# Reshaping a nanobody interface on a WYL domain-containing protein

The target is a WYL domain-containing protein from Pseudomonadota, possibly a single domain of it. The site combines one face of a helix near the N-terminus, the C-terminal strand and a proline-rich loop.

Target sequence: MWMDTACDALAQGKVLELQYSGYSRCVEVHAVGISTKGNLVMRVWQIRGGSVSGEAVGWKLMNTDDASGAVILDEGSQAPRPGYKPGDRGMSSIRAEL

Starting nanobody (VHH): EVQLVESGGGVVQPGGSLRLSCAASGFTLSEVAMYWYRQAAGIERELIATIFRRGYTYYVDSVKGRFTISRDNSENTMYLQMNSLRAEDTGLYYCARRDYTKPGSYYWGQGTLVTVSS

Predicted complex (target, then binder):
Amino acid sequence: MWMDTACDALAQGKVLELQYSGYSRCVEVHAVGISTKGNLVMRVWQIRGGSVSGEAVGWKLMNTDDASGAVILDEGSQAPRPGYKPGDRGMSSIRAEL
Amino acid sequence: EVQLVESGGGVVQPGGSLRLSCAASGFTLSEVAMYWYRQAAGIERELIATIFRRGYTYYVDSVKGRFTISRDNSENTMYLQMNSLRAEDTGLYYCARRDYTKPGSYYWGQGTLVTVSS
């Protein structure tokens, strides 16, 4: 269900708000798929919120198993961000991508 | 130069069907996400369907089960099959793709008019 929410945010061009690894975050989805380790993941640009690394803005590959509380906001996504390239090398299978 | 040209619109009775086409030039249609939007009079354009480059499709609830987005990559053309049409489906239908050089921007076609009336 929440994988569908990520794809919906991508399709609608809207920001996705979620809890991830203990932090509230707002992200712009760029691709949704399966990682090379077999996890359901999304490639996002985080625009605000917390981060384990302390880097609150920038590219993240988020494992859906670490995510909860996903809500699509009315805020428009600015995806694709500079540096985005289709065919994410961190994914073995891509379901949806810009 | 990116160009999108919609066609296939017309007047149809409720319960009828239409197939819209979006001919793309200046890019390979299968390499980007493609969108159908529609605009009724006095309302903002609304997304109705998406086909992502890998073939995953998305539909808004109001058209789910009635509309089918597809593409023919050999013809560089996207389609919208619209079945069980209702009066509220009346509007100007646009195909679109994102402009990857300008965040938040789209390339739009000029639209094709669909009128559903008795």

Every gain, loss and tie described here is a computed estimate rather than a measurement, as is every structure. Residues are numbered sequentially along each chain, without an antibody numbering scheme.

At the outset, the binder's CDR2 lies against the helix and strand, while CDR3 reaches the loop. Each candidate is compared with its parent sequence, the best design up to that point.

## 1. p.Thr50Leu + p.Tyr100Thr

Predicted affinity is lower with p.Thr50Leu + p.Tyr100Thr. In the parent, binder Tyr100 rests on target Pro80 and Leu98, while binder Thr50 only grazes target Ala11. The candidate cannot be placed reliably, so we can only infer that threonine covers too little of that nonpolar patch, or that leucine crowds the helix.

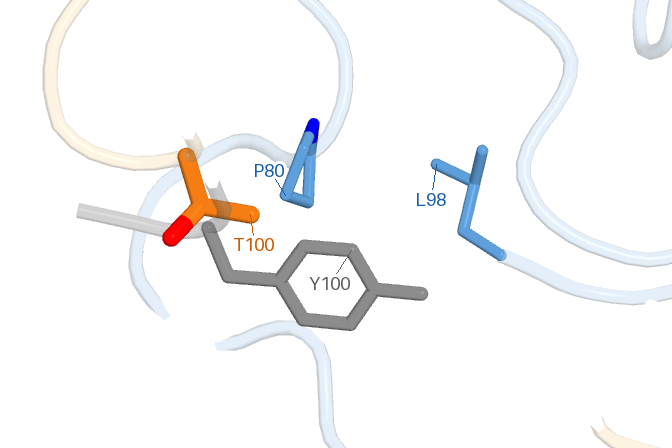
Binder p.Tyr100Thr is shown with the old side chain in gray, the new one in orange, and target Pro80 and Leu98 in blue. Each close-up shows one of several predicted models, with close polar atoms joined by dashes; the discussion ignores those that don't recur across predictions.

## 2. p.Tyr56Phe + p.Tyr100Arg

With p.Tyr56Phe + p.Tyr100Arg, the modelled interaction gets weaker. Binder Tyr56 normally lies against target Cys7, Arg95 and Ala96, and phenylalanine removes only its hydroxyl. Arginine is the more drastic change, bringing a charge to a nonpolar patch. It is the likelier culprit, though the new contacts are uncertain.

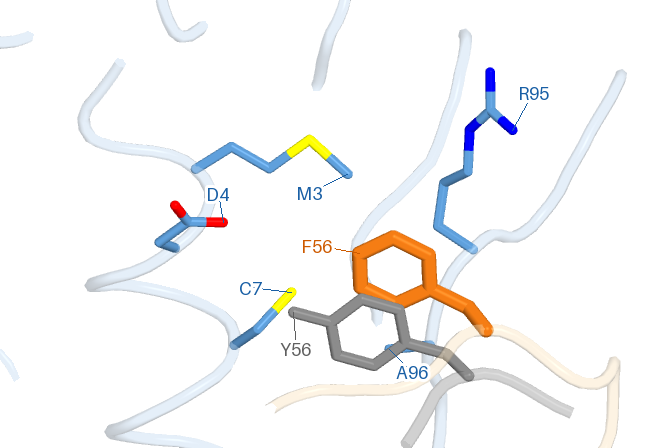
Binder p.Tyr56Phe appears beside target Cys7, Arg95 and Ala96.

## 3. p.Tyr56Trp + p.Gly104Ser

The pair p.Tyr56Trp + p.Gly104Ser is computed to be unfavorable. Both add bulk, at binder position 56 between the target's helix and strand, and at binder position 104, which skims target Ser77, Gln78 and Ala79. Either spot may be short of room, but there is no trustworthy complex to inspect.

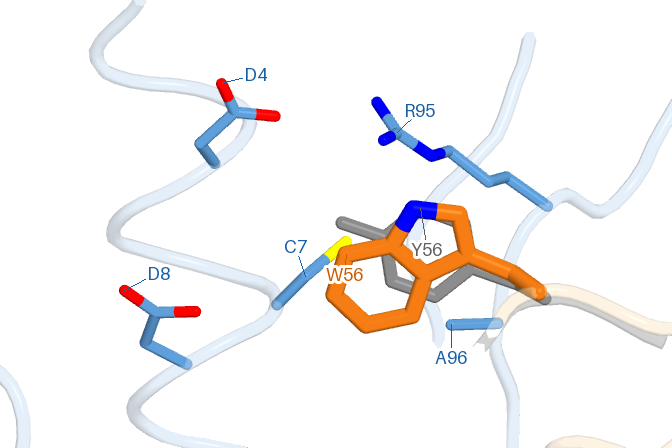
Binder p.Tyr56Trp is drawn with target Cys7, Asp8, Arg95 and Ala96.

## 4. p.Tyr56Asp + p.Arg98Gly

By the model, p.Tyr56Asp + p.Arg98Gly is much less likely to bind. Binder Arg98 hydrogen-bonds to the backbone of target Ala79 and leans on target Leu98, and glycine has no side chain for either job. Aspartate meanwhile puts a charge where a ring was packed. Both CDR2 and CDR3 plausibly lose their footing, and no clear binding mode remains.

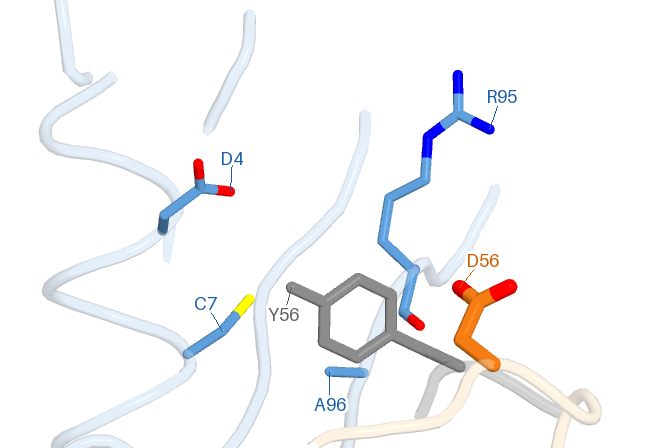
Target Asp4, Cys7, Arg95 and Ala96 are shown around binder p.Tyr56Asp.

## 5. p.Tyr56Ser + p.Gly104Arg

Predicted affinity falls sharply with p.Tyr56Ser + p.Gly104Arg. Serine is probably too short to reach target Cys7 and Ala96 as tyrosine does, and arginine needs space beside the target loop that glycine does not. Both explanations rest on the parent structure, since the candidate's placement is uncertain.

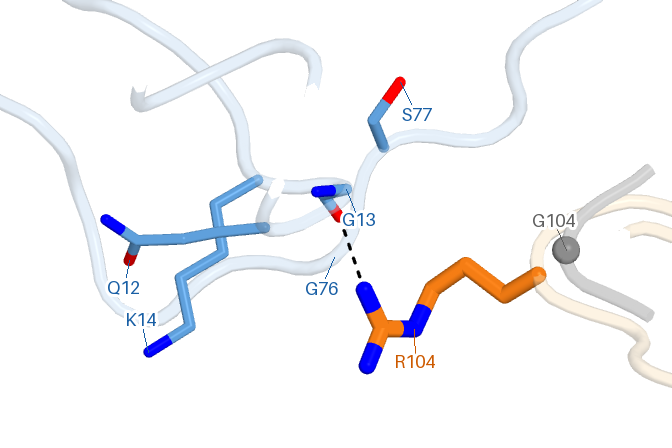
Binder p.Gly104Arg is shown with target Gln12, Gly13, Lys14, Gly76 and Ser77.

## 6. p.Tyr56Gly + p.Asp99Asn + p.Tyr100Arg

The combination p.Tyr56Gly + p.Asp99Asn + p.Tyr100Arg is computed to be strongly unfavorable. It strips one ring from target Cys7 and Ala96 and another from target Pro80 and Leu98, and yields no convincing complex. Binder Asp99 has no persistent target contact, so lost packing is the simpler explanation.

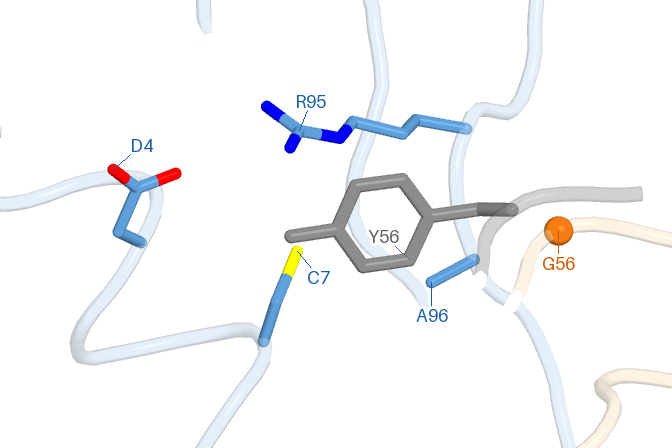
Binder p.Tyr56Gly appears with target Asp4, Cys7, Arg95 and Ala96.

## 7. p.Phe52Asn + p.Tyr58Gly + p.Tyr100Arg

The modelled interaction becomes much weaker with p.Phe52Asn + p.Tyr58Gly + p.Tyr100Arg. Binder Phe52 covers target Leu10, Ala11 and Ala96, while binder Tyr58 lies on target Asp8 and Ala11 and hydrogen-bonds to target Gln12. Asparagine and glycine would give up much of this hold on the helix, on top of the ring lost from CDR3. The nanobody no longer has a well-defined position.

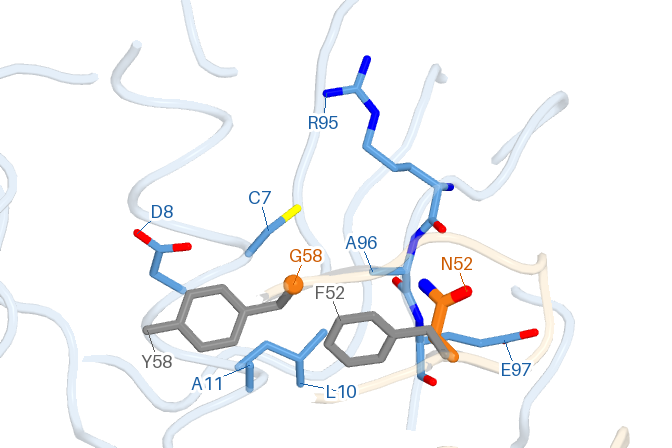
Binder p.Phe52Asn + p.Tyr58Gly is overlaid on the parent's pose, near target Asp8, Leu10, Ala11 and Ala96.

## 8. p.Ala33Arg + p.Tyr100Ile

For p.Ala33Arg + p.Tyr100Ile, predicted affinity is much lower. Binder Ala33, in CDR1, just brushes target Glu97. Arginine could in principle pair with that acid, but no reliable structure supports this, and it may simply be too large. Isoleucine keeps binder position 100 hydrophobic but lacks a flat face to lay on target Pro80.

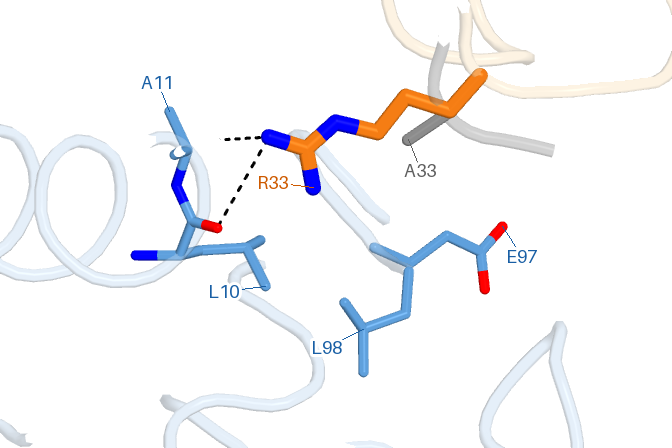
Binder p.Ala33Arg is drawn with target Leu10, Ala11, Glu97 and Leu98.

## 9. p.Leu29Ile + p.Tyr100Arg

The model rates p.Leu29Ile + p.Tyr100Arg as less likely to bind, so the starting design remains the parent sequence. Binder Leu29 makes no lasting contact with the target, and its replacement is conservative. Suspicion again falls on losing the ring over target Pro80 and Leu98, although the new geometry is unresolved and an effect on CDR1 shape is possible.

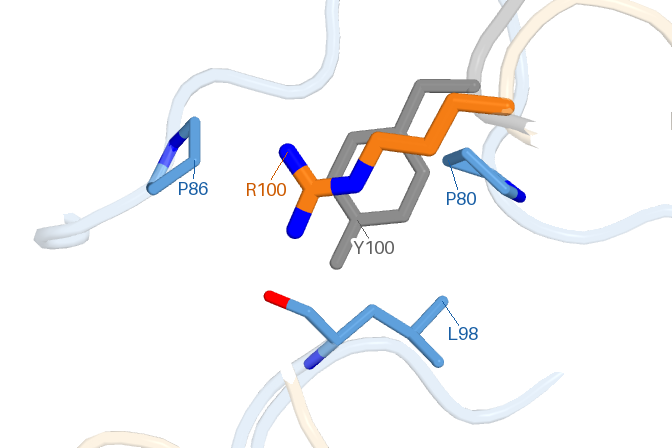
Binder p.Tyr100Arg is shown beside target Pro80, Pro86 and Leu98.

## 10. p.Tyr56Met + p.Arg98Lys + p.Thr101Asp

Predicted affinity is higher with p.Tyr56Met + p.Arg98Lys + p.Thr101Asp, and all three mutations enter the parent sequence. Binder Met56 keeps contact with target Cys7 and Ala96 but lets go of target Arg95. Binder Lys98 preserves the hydrogen bond to the backbone of target Ala79, while its packing shifts from target Leu98 to Pro80. Binder position 101 has no stable contact before or after, and binder Tyr58 loses target Asp8.

Flexible methionine and slimmer lysine may fit more comfortably, but the contacts do not clearly explain the gain, and no single mutation can take the credit.

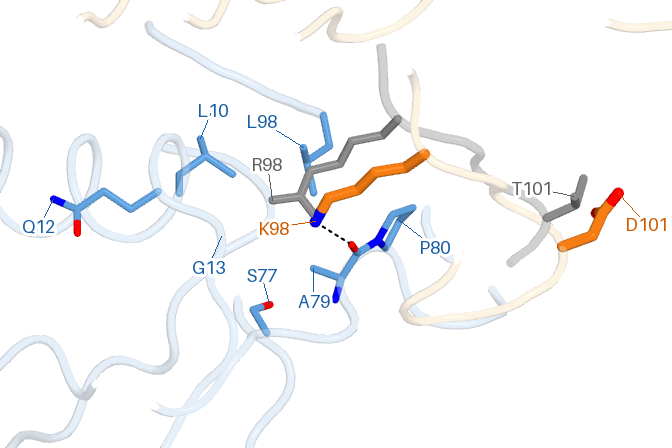
Binder p.Arg98Lys + p.Thr101Asp appears with target Ser77, Ala79, Pro80 and Leu98.

## 11. p.Thr50Trp + p.Arg54Lys

Adding p.Thr50Trp + p.Arg54Lys makes the modelled interaction far weaker. Binder Arg54 lies along target Ile94 and forms a salt bridge with target Glu97. Lysine keeps the charge but loses the planar, multiply hydrogen-bonding guanidinium group, while tryptophan may be too bulky beside target Ala11. The candidate has no dependable orientation, and the two effects cannot be separated.

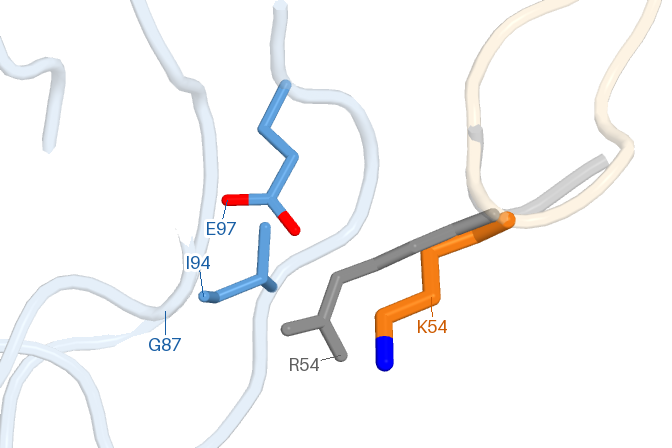
Binder p.Arg54Lys is superimposed on the parent's pose, with target Gly87, Ile94 and Glu97.

## 12. p.Thr50Phe + p.Lys98Ile + p.Pro103Thr

Together, p.Thr50Phe + p.Lys98Ile + p.Pro103Thr are computed to be highly unfavorable. Isoleucine's side chain cannot donate the hydrogen bond to target Ala79, and phenylalanine again enlarges binder position 50. Replacing binder Pro103, which sits on target Gln78 and Pro82, may also loosen CDR3. Any of these could explain why no credible complex emerges.

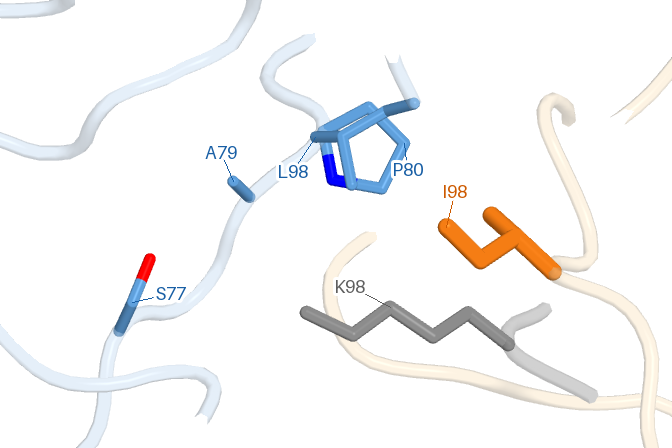
Target Ser77, Ala79, Pro80 and Leu98 are drawn around binder p.Lys98Ile.

## 13. p.Arg53Gln + p.Arg54Glu

With p.Arg53Gln + p.Arg54Glu, the nanobody is far less likely to bind, by the model. In the parent, both arginines contact target Glu97, with binder Arg54 supplying the salt bridge. Binder Arg53 also meets target Pro86 and hydrogen-bonds to the backbone of target Leu98. The mutations turn a positive patch negative opposite an acid, so repulsion is a reasonable inference, even without a reliable structure.

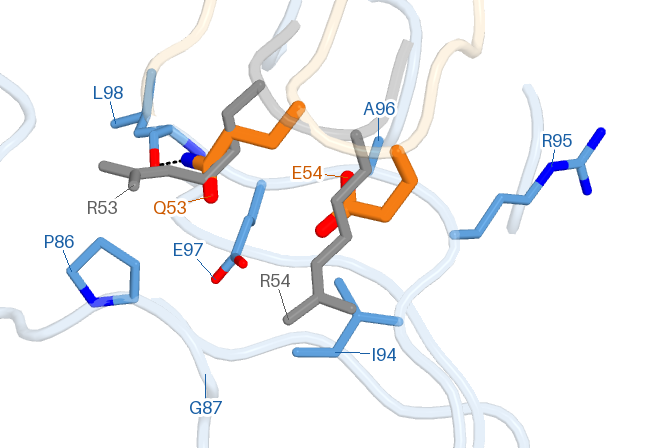
Binder p.Arg53Gln + p.Arg54Glu is shown with target Pro86, Ile94, Glu97 and Leu98.

## 14. p.Ser30Gly + p.Phe52Leu

The modelled interaction gets much stronger with p.Ser30Gly + p.Phe52Leu, and both mutations are carried forward. Binder Leu52 touches target Leu10 and Ala11 just as phenylalanine does, and binder Thr50 now settles against target Ala11. The smaller side chain may let CDR2 sit closer to the helix.

That is a modest change in contacts for so large a gain. Binder position 30 has no regular target contact in either form, but glycine could contribute by allowing CDR1 a different backbone shape.

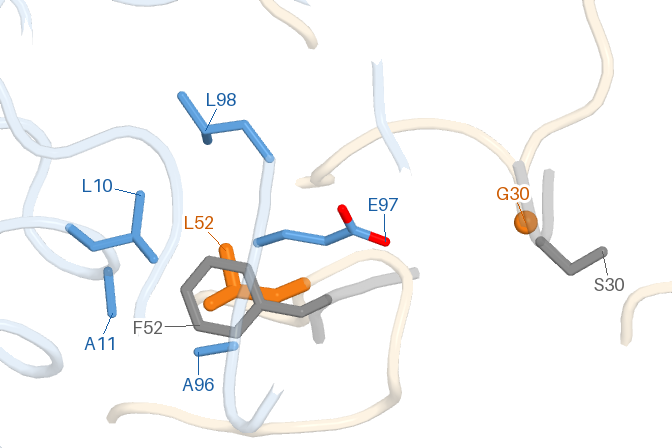
Binder p.Ser30Gly + p.Phe52Leu appears with target Leu10, Ala11 and Ala96.

## 15. p.Tyr58Thr + p.Pro103Ala

Predicted affinity is essentially unchanged by p.Tyr58Thr + p.Pro103Ala, and the parent sequence is kept. Binder Thr58 retains target Ala11 but loses target Gln12, while binder position 103 moves from target Gln78 to Arg81. Binder Tyr100 picks up target Tyr84 and Leu98, and binder Gly104 forms a backbone-to-backbone hydrogen bond with target Gln78. Gains along CDR3 may offset the loss on the helix.

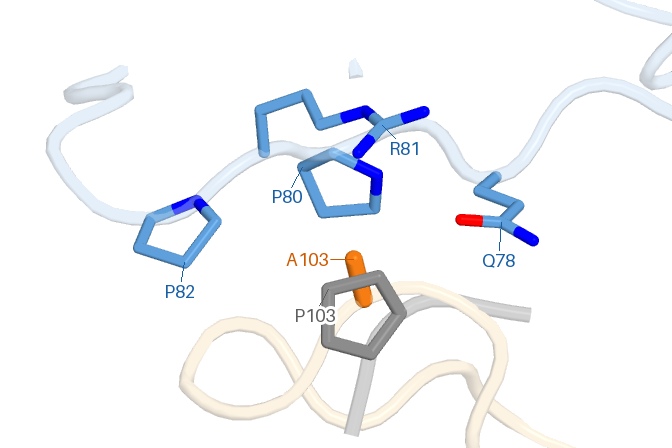
Binder p.Pro103Ala is drawn beside target Gln78, Pro80, Arg81 and Pro82.

## 16. p.Leu52Ile + p.Met56Tyr + p.Gly104Gln

Combining p.Leu52Ile + p.Met56Tyr + p.Gly104Gln gives much lower predicted affinity, and none is retained. Binder Ile52 keeps target Leu10 and Ala11 and adds target Glu97. Binder Tyr56 extends from target Cys7 to Ala11 and Ala96 and hydrogen-bonds to target Asp8, which binder Tyr58 also regains. Binder Gln104, like glycine, only skims the target loop.

These richer contacts do not explain the loss. Beta-branched isoleucine or the removal of glycine might strain the binder's loops.

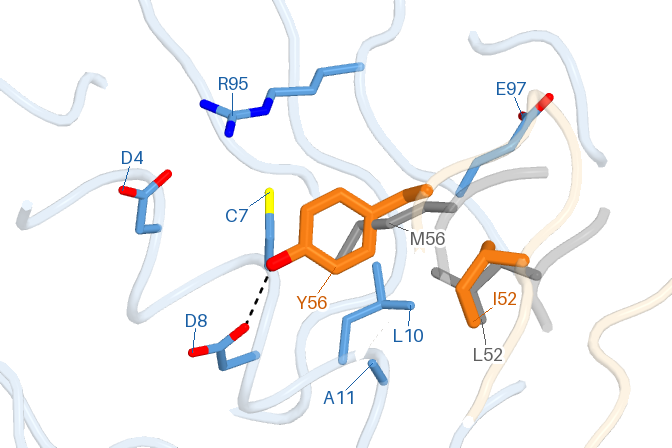
Binder p.Leu52Ile + p.Met56Tyr is shown with target Cys7, Asp8, Leu10, Ala11 and Glu97.

## What this target wants from a binder

The best design is candidate 14, which carries p.Ser30Gly + p.Phe52Leu + p.Tyr56Met + p.Arg98Lys + p.Thr101Asp. Its interface is confidently modelled, and its predicted affinity is far higher than that of the starting nanobody.

Final sequence: EVQLVESGGGVVQPGGSLRLSCAASGFTLGEVAMYWYRQAAGIERELIATILRRGMTYYVDSVKGRFTISRDNSENTMYLQMNSLRAEDTGLYYCARKDYDKPGSYYWGQGTLVTVSS

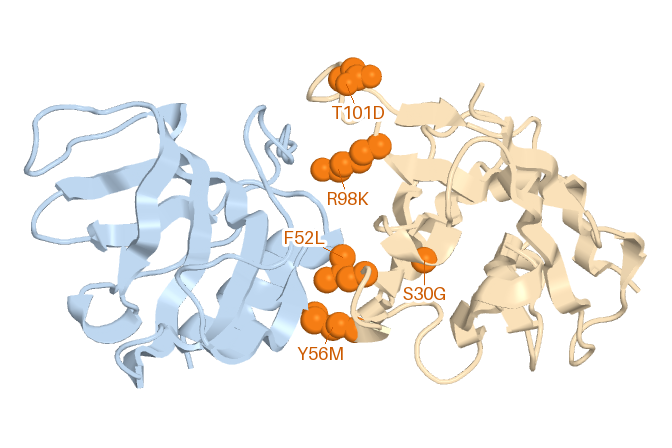
The whole final complex shows the target in pale blue and the binder in pale orange, with side chains that differ from the start as orange spheres.

Every candidate changes several residues, so preferences at single positions are inferences. Against the target helix, the predictions favor medium-sized nonpolar side chains: binder Leu52 on target Leu10 and Ala11, and binder Met56 on target Cys7. Small binder Thr50 hydrogen-bonds to the backbone of target Ala11, while binder Tyr58 and framework Leu47 cover target Gln12.

Around target Glu97, they favor the positive pair of binder Arg53 and Arg54. At the target loop, they favor a long hydrogen-bond donor, binder Lys98, for the backbone of target Ala79, and an aromatic ring, binder Tyr100, on target Pro80. Binder positions 58 and 103 appear more forgiving, accepting threonine and alanine together.

The predictions argue against enlarging binder Thr50 or Gly104, putting very small or acidic residues at binder position 56, removing the donor at 98 or the ring at 100, and facing target Glu97 with a negative charge.